Scientist: The target is an IPT/TIG domain-containing protein from Pseudomonadota, possibly just one domain of it: MALSLIMLLGLVSPASAQSEIAAPVVNSVTPTSGPTAGGALVYISGSGFSHAQPTGAVKIGATNATYTIRSDTQITATAPANAAGTYDITVTTPGGTSVTSAADQYTYVAPPMVSSFSPSAGPTTAGRR

The starting antibody Fv, numbered sequentially along each chain, is: VH: EVQLVESGGGLIQPGGSLRLSCAASGLTLSSSRMSWVRQAPGKGLEWVSVISTYGRTNYADSVKGRFTISRDNSKNTLYLQMNSLRAEDTAVYYCARNYDALDSWGQGTLVTVSS VL: DIQMTQSPSSLSASVGDRVTITCQASQDIIFFLNWYQQKPGKAPKLLIYDASKLHTGVPSRFSGSGSGTDFTFTISSLQPEDIATYYCQQDIIDPLTFGQGTRLEIK

Co-folded model of the target and the binder:
């Protein structure tokens, strides 16, 4: 009784709030990959997004994304720059942080590299040097 | 049935101010993402402003610093306060709900800014 | 900001014709592309959301396709009541932006 009233007055500890509100769930991310430079837009589908803070609630790995909470089930985010690799996208609300799963993974792909700078590299059959 | 009714448009001189209202029924504004969209006579659609379900706002660059979106949840009414009006602000102003898209629109209210 | 470019700016077609309008986004917007119909003197009306999903009550002759940056709106068999201006609009990031519109006339 008193704890519920205290929660309404904003004096509730994070642990009490988390126990009464379910953590968000990430059901899918689209696309599942993008460049290491970041900047690609990513659609995140799930549940429990409505109470996410306007900043800091969405991460790819340890790095904050910028994002818009479209609805309780939809977030659109701009992927930040990250090193190549596969990372979990997480969403945090007062209910907690989304449990990681295969459904929340986003893979950063390094751009293609030029493997050689030899001036003699030309067409294989053209007879050019 | 969702209904959005705009009001408060009219003729105003440059530099003047107007407040537009959008009365909503059939939806709860406090739980809706709402936008203002305008259309100059004979021209296309231009998004003006949005207010999210948690009160975050955003604006087109052309109106930033001059226009303020707000709502009164007790009256279920959306507002657009327009200050320092310019001739290029002349348009029909629509309020619209954004739920997957701008899926419900009012009929618009005309604002004319003329010296 | 994401620029939306529609083609064509206007077109004329006969009743029964297949009509195609294209919309190009200046960057990848995944599927967050909506299509609206606006008749003279009226508010816009949502036809299609998320690139290809038909809004409730919209006739099945209207369809949309595409993803990424290139999107297409199609009227499979043009009807007299389809005289309108059509707008695409990206809905992925603020500021929300519209194409310049395509005015459709019946010959």
């Amino acid at each position: 009784m008193a704890l519920s009233l205290i929660m309404l007055l904003g004096l509730v500890s994070p642990a009490s709030a988390q126990s009464e509100i379910a953590a968000p769930v990430v059901n899918s991310v689209t696309p599942t990959s993008g460049p290491t430079a970041g900047g690609a837009l990513v659609y995140i589908s799930g549940s429990g997004f409505s109470h996410a803070q306007p900043t800091g609630a969405v991460k790819i790995g340890a790095t904050n994304a910028t994002y818009t909470i479209r609805s309780d089930t939809q977030i659109t985010a701009t992927a930040p720059a990250n090193a190549a690799g596969t990372y979990d996208i997480t969403v945090t609300t007062p209910g907690g942080t989304s449990v990681t799963s295969a459904a929340d993974q986003y893979t950063y792909v390094a751009p293609p590299m030029v493997s050689s700078f030899s001036p003699s590299a030309g067409p294989t059959t053209a007879g050019r040097r | 049935e969702v209904q959005l009714v705009e009001s408060g448009g009219g003729l105003i001189q440059p530099g003047g101010s107007l407040r537009l209202s959008c009365a909503a029924s059939g939806l709860t504004l406090s739980s809706s993402r709402m936008s203002w969209v305008r259309q100059a006579p004979g021209k296309g659609l231009e998004w003006v402003s949005v207010i999210s379900t948690y009160g975050r706002t955003n604006y087109a660059d052309s109106v930033k610093g001059r226009f303020t979106i707000s709502r009164d949840n007790s009256k279920n009414t959306l507002y657009l306060q327009m200050n320092s009006l310019r001739a290029e602000d002349t348009a029909v102003y629509y309020c619209a709900r954004n739920y997957d898209a701008l899926d419900s629109w009012g009929q618009g209210t005309l604002v004319t800014v003329s010296s | 900001d994401i620029q939306m470019t529609q083609s064509p700016s206007s077109l004329s077609a006969s009743v029964g014709d297949r009509v195609t309008i294209t919309c190009q986004a200046s960057q990848d917007i995944i599927f967050f592309l909506n299509w609206y119909q606006q008749k003279p003197g009226k508010a816009p009306k949502l036809l299609i959301y998320d690139a290809s999903k038909l809004h409730t009550g919209v006739p099945s002759r209207f369809s949309g396709s595409g993803s990424g940056t290139d999107f297409t709106f199609t009227i499979s068999s043009l009807q007299p009541e389809d005289i309108a201006t059509y707008y695409c609009q990206q809905d992925i990031i603020d500021p929300l932006t519209f194409g310049q519109g395509t005015r459709l006339e019946i010959k």

Where do they meet?

Colleague: VL faces a strand surface bearing target L41, Y43, R70 and T76, while VH reaches the loop around target S50 and H51. All structures and effects on binding here come from a computer model's assessment of the interface, not from measurement.

Scientist: The first mutant has VH Y to W at position 54 and R to N at 56, plus VL I to F at 30 and I to V at 92. What do the originals touch?

Colleague: VH Y54 rests on target S50 and H51, and VH R56 on target P54. VL I30 meets target T30 and P31, and VL I92 target L41 and T76. The mutant ranks better and becomes the parent sequence. VH W54 additionally reaches target I69, and both new VH residues hydrogen-bond to the target A52 backbone. VL F30 covers target P31, L41 and Y43, while V92 keeps the old contacts. Larger rings plausibly bury more surface, but no mutation is isolated.

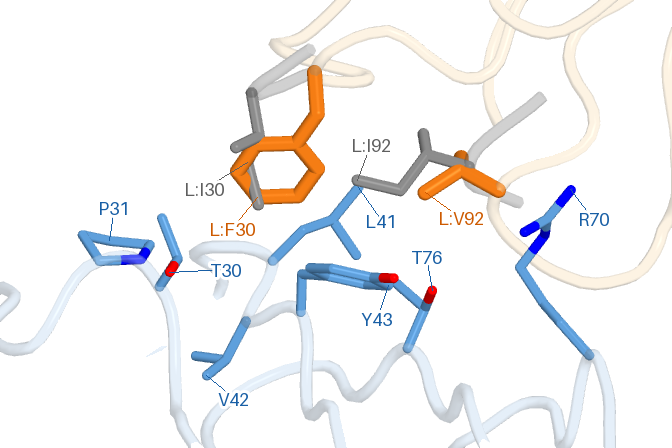
VL I to F at 30 and I to V at 92, old side chains gray and new orange, with target residues including P31, L41, Y43 and T76 in blue. These views use one predicted model apiece and draw its polar contacts as dashes; the text goes by what most predictions agree on, which may be fewer bonds.

Scientist: What about VL D to N at position 94, whose backbone hydrogen-bonds to target T68?

Colleague: The predicted effect is negative, and the model cannot place the antibody reliably. A backbone bond should survive this swap, so the contacts don't explain it.

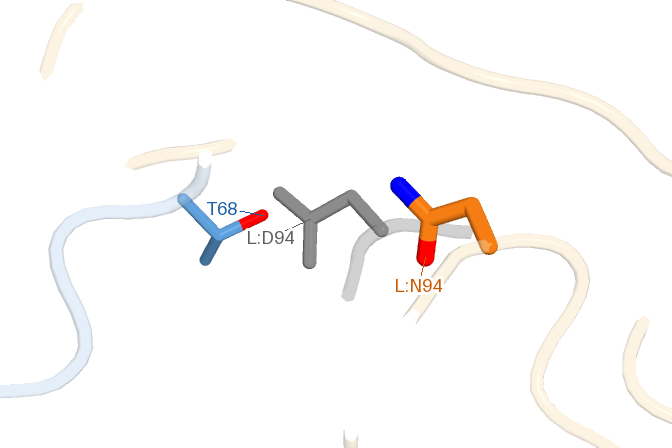
VL D to N at 94, with target T68.

Scientist: Suppose we revert VH W to Y at 54, against target S50 to A52 and I69, and VL V to I at 92, against target L41 and T76.

Colleague: That ranks worse, with an uncertain pose. At least one of the parent's two residues seems to matter.

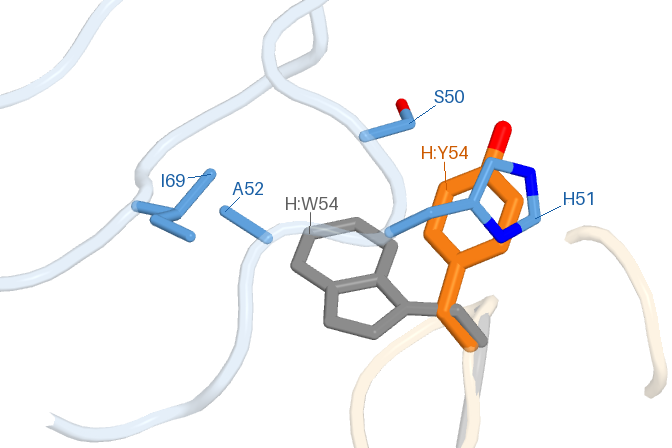
VH W to Y at 54, overlaid on the parent pose, with target S50, H51, A52 and I69.

Scientist: And VH W to N at 54, with VL V to H at 92 and D to S at 94?

Colleague: Those residues touch the target's H51 loop, L41 and T76, and T68, respectively. The mutant is far less likely to bind, by the model, and has no dependable pose. Losing two hydrophobic side chains may contribute.

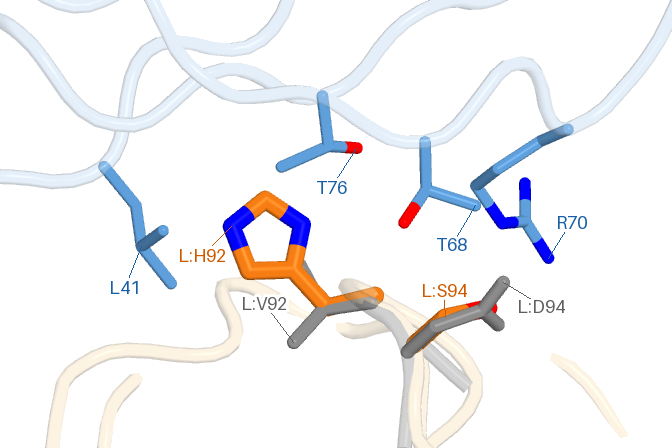
VL V to H at 92 and D to S at 94, overlaid on the parent pose, with target L41, T68, R70 and T76.

Scientist: Take VH R to P at 33 and N to R at 56. They currently hydrogen-bond to the target backbone at I69 and A52.

Colleague: The pair is expected to hurt, and the placement is unclear. Proline cannot donate a hydrogen bond, and arginine is much longer than asparagine, so either bond could be lost.

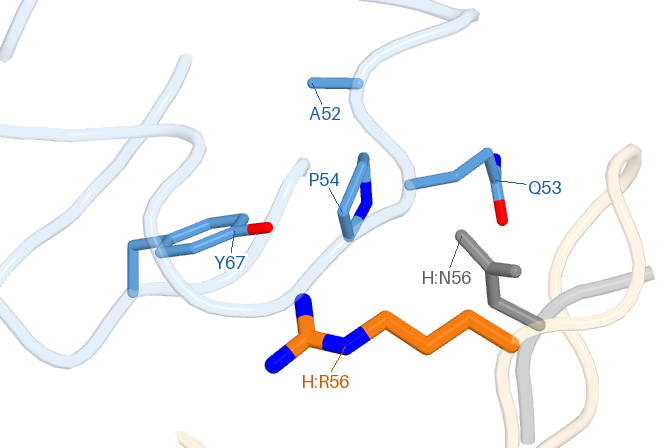
VH N to R at 56, with target A52, Q53, P54 and Y67.

Scientist: VL I93 only grazes target L41, T68, T76 and T78. What does I to Y at position 93 do?

Colleague: It is computed to be strongly unfavorable. Without a trustworthy pose, I can only infer that a bulky, rigid ring fits poorly against these strands.

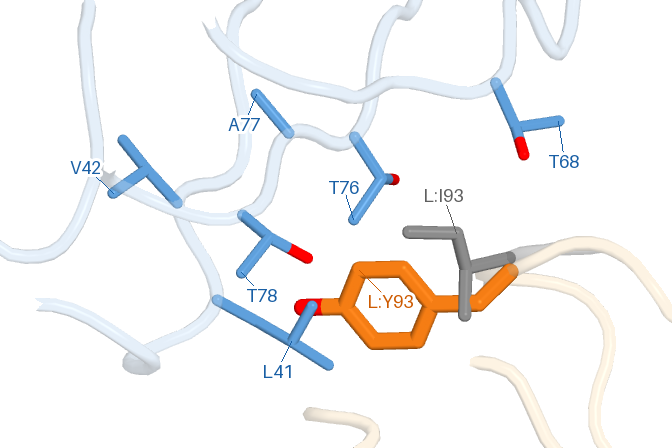
VL I to Y at 93, overlaid on the parent pose, with target L41, T68, T76 and T78.

Scientist: How about VH N to Q at 56, with VL D to Q at 28 and D to L at 91?

Colleague: VH N56 bonds to target A52, VL D28 brushes target L41, and VL D91 makes a salt bridge and a backbone hydrogen bond with target R70. This ranks far worse, with no settled pose. Leucine cannot pair with arginine's charge, a plausible cause, though the other mutations may share the blame.

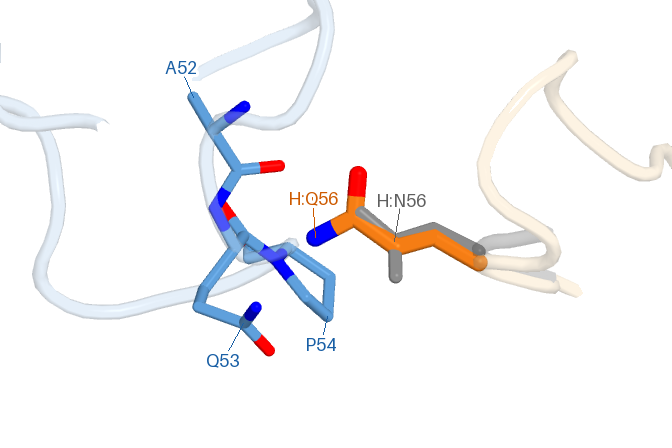
VH N to Q at 56, overlaid on the parent pose, with target A52, Q53 and P54.

Scientist: VH S52 has no consistent target contact. What happens with S to M at position 52?

Colleague: It is expected to help, and is carried forward. Methionine lightly touches target I69 and R70, and VL I93 settles against target T76. The longer, flexible side chain may fill spare room.

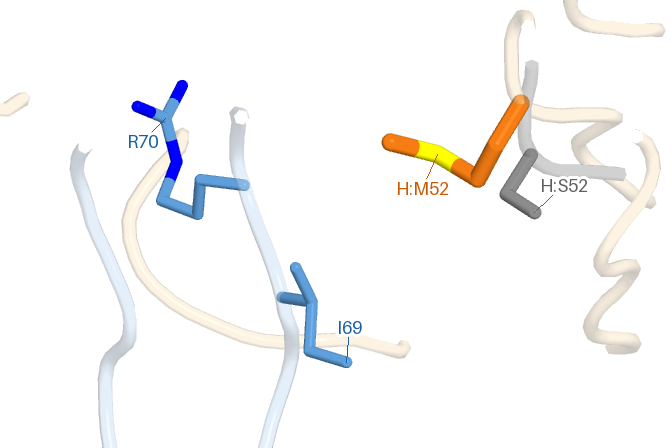
VH S to M at 52, with target I69 and R70.

Scientist: Now combine VH W to Y at 54 and N to S at 58 with VL S to N at 52.

Colleague: Of these, only VH W54 holds steady contacts, with target S50, H51 and I69. The combination is computed to be unfavorable. Tyrosine bonds to the target H51 backbone but misses I69, and the other two still make no lasting contact. VH N56 and VL D94 lose their hydrogen bonds, and VL I93 leaves target T76, suggesting a looser fit overall.

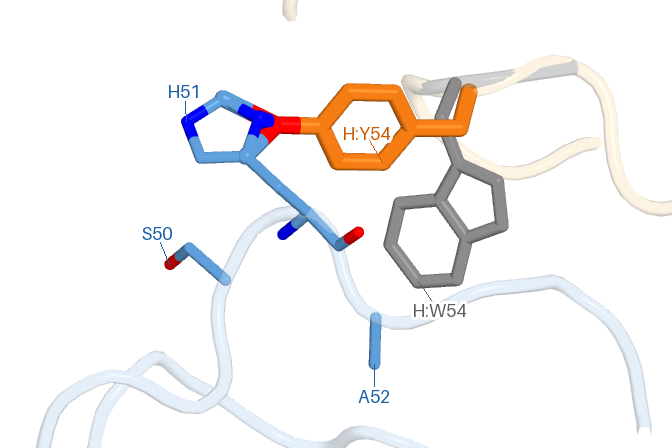
VH W to Y at 54, the parent overlaid on the mutant pose, with target S50, H51 and A52.

Scientist: What of VH Y to Q at 99, with VL Q to F at 27 and I to R at 93?

Colleague: VH Y99 has no regular partner, both VL residues lean on target L41, and I93 also meets target T76. The predicted effect is strongly negative, and the pose is unresolved. A long, charged arginine may suit that leucine poorly, but it isn't isolated.

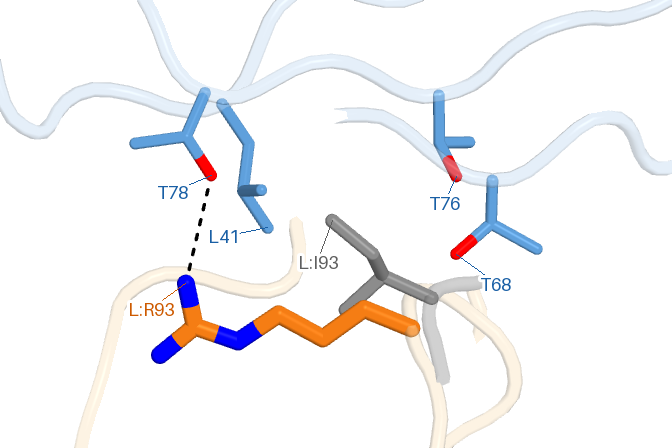
VL I to R at 93, with target L41, T68, T76 and T78.

Scientist: Consider VH N to K at 56, with VL F to W at 32 and I to V at 93. The originals meet target A52, Y43, and L41 and T76, respectively.

Colleague: By the model, that mutant is much less likely to bind, and its placement is doubtful. Tryptophan might crowd target Y43, or lysine might forfeit the bond to A52.

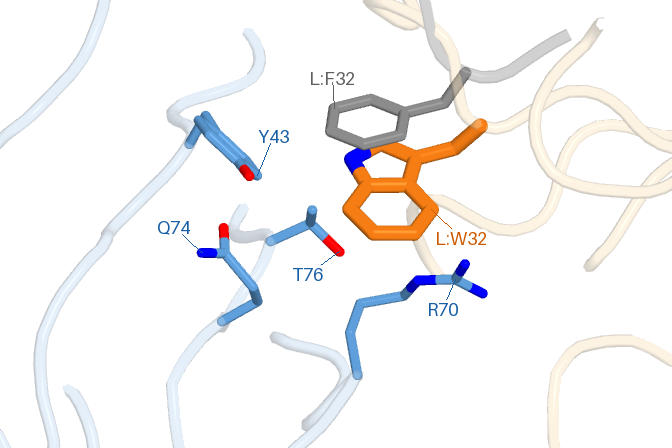
VL F to W at 32, with target Y43, R70, Q74 and T76.

Scientist: And VL D to N at position 28, which just skims target L41?

Colleague: It ranks about the same, so the parent sequence stays. Asparagine is equally peripheral, though VL F30 gains target V42. The charge here seems to matter little.

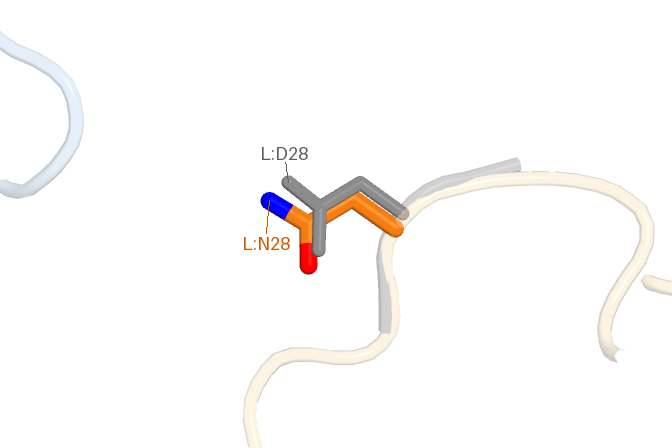
VL D to N at 28, with no target residue near enough to draw.

Scientist: Then VL D to F at 28, at the edge of target L41, with D to N at 94, which bonds to and rests against target T68?

Colleague: Together they rank better and enter the parent sequence. Both keep their old contacts, while VL I93 loses target T76, so the contacts don't explain the gain. Since N94 alone ranks worse in an earlier parent, its effect may depend on its surroundings.

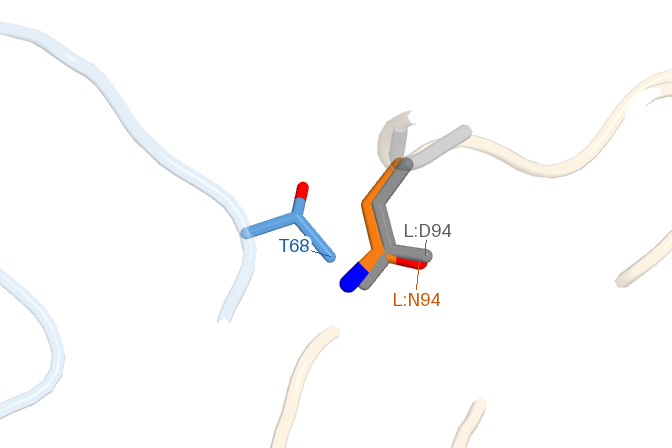
VL D to N at 94, with target T68.

Scientist: What about VH W to Y at position 54 by itself, where tryptophan lies against target S50, H51 and I69?

Colleague: The model finds it strongly unfavorable. Tyrosine keeps S50 and H51 but loses I69. This isolates the position, and suggests that tryptophan's larger ring system bridges the target's loop and strand.

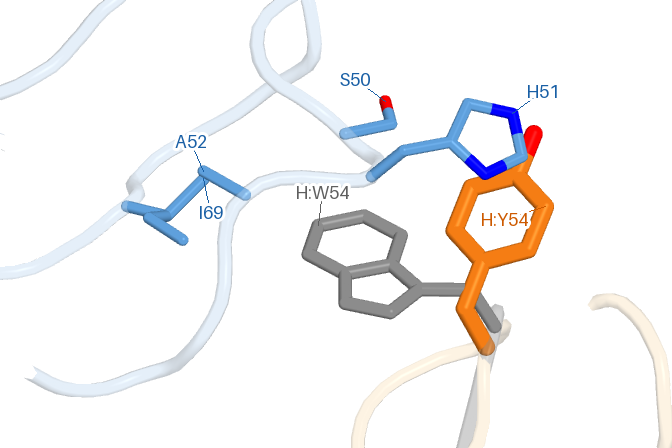
VH W to Y at 54, with target S50, H51, A52 and I69.

Scientist: Take VH R to K at 33, with VL Q to L at 27 and I to Q at 93.

Colleague: In this parent, VH R33 bonds to the target R70 backbone, VL Q27 touches target L41, and VL I93 touches target T68. The mutant is more likely to bind, by the model, and becomes the parent sequence. Lysine keeps the bond, leucine stays on L41, and glutamine hydrogen-bonds to target T78. VH W54 also gains target S71. Pairing leucine with leucine and an amide with a hydroxyl makes chemical sense, but the credit cannot be divided.

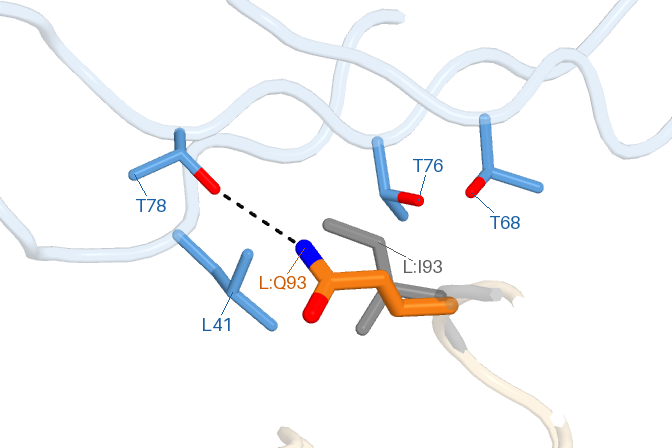
VL I to Q at 93, with target L41, T68, T76 and T78.

Scientist: VL F32 sits against target Y43 and R70. How does F to E at position 32 fare?

Colleague: It is expected to hurt. Glutamate forms a salt bridge with R70 and a hydrogen bond to Y43, but the pose shifts. Although VL Q93 gains target L41 and T76, VH K33 and N56 lose their hydrogen bonds, and VL F30 leaves target T30. The new charge pair apparently fails to repay that disruption.

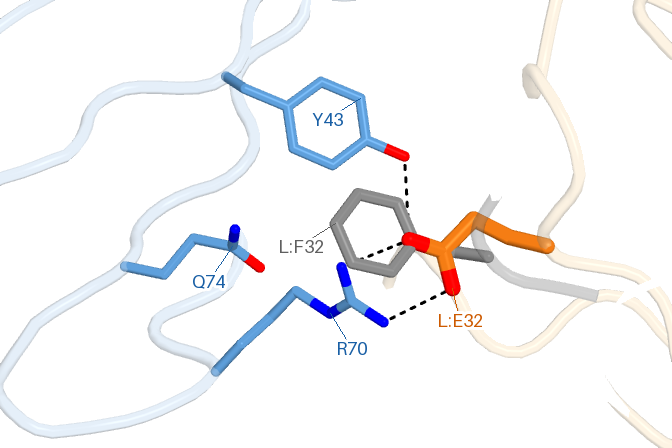
VL F to E at 32, with target Y43, R70 and Q74.

Scientist: Which design comes out best overall?

Colleague: The parent sequence with VH K33 and VL L27 and Q93. It ranks far better than the start, with a confidently predicted interface: VH: EVQLVESGGGLIQPGGSLRLSCAASGLTLSSSKMSWVRQAPGKGLEWVSVIMTWGNTNYADSVKGRFTISRDNSKNTLYLQMNSLRAEDTAVYYCARNYDALDSWGQGTLVTVSS VL: DIQMTQSPSSLSASVGDRVTITCQASLFIFFFLNWYQQKPGKAPKLLIYDASKLHTGVPSRFSGSGSGTDFTFTISSLQPEDIATYYCQQDVQNPLTFGQGTRLEIK

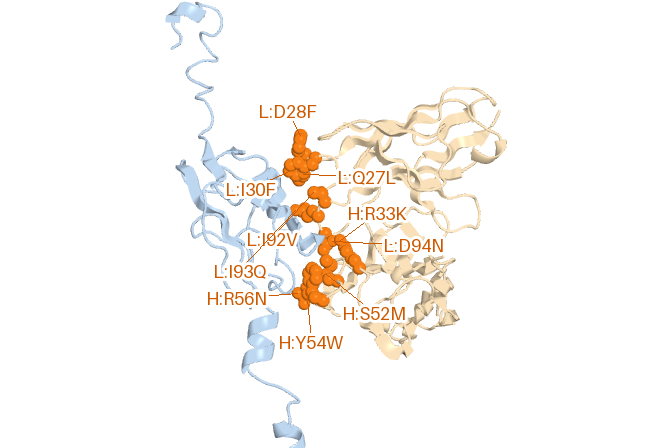
The final complex, target pale blue and antibody pale orange, with side chains that differ from the start as orange spheres.

Scientist: So what does this target want?

Colleague: The predictions most clearly favor tryptophan at VH 54, spanning target H51 and I69, with methionine nearby at VH 52. They also favor phenylalanine at VL 32, against target Y43 and R70.

With evidence only from combined mutations, they favor hydrophobic VL L27, F30 and V92 around target L41, and VL D91 beside target R70. The same caution applies to the hydrogen bonds from VH K33 and N56 to the target backbone, and from VL Q93 to target T78.

They argue against a smaller ring at VH 54, a bulky ring at VL 93, and trading the VL 32 ring for a salt bridge.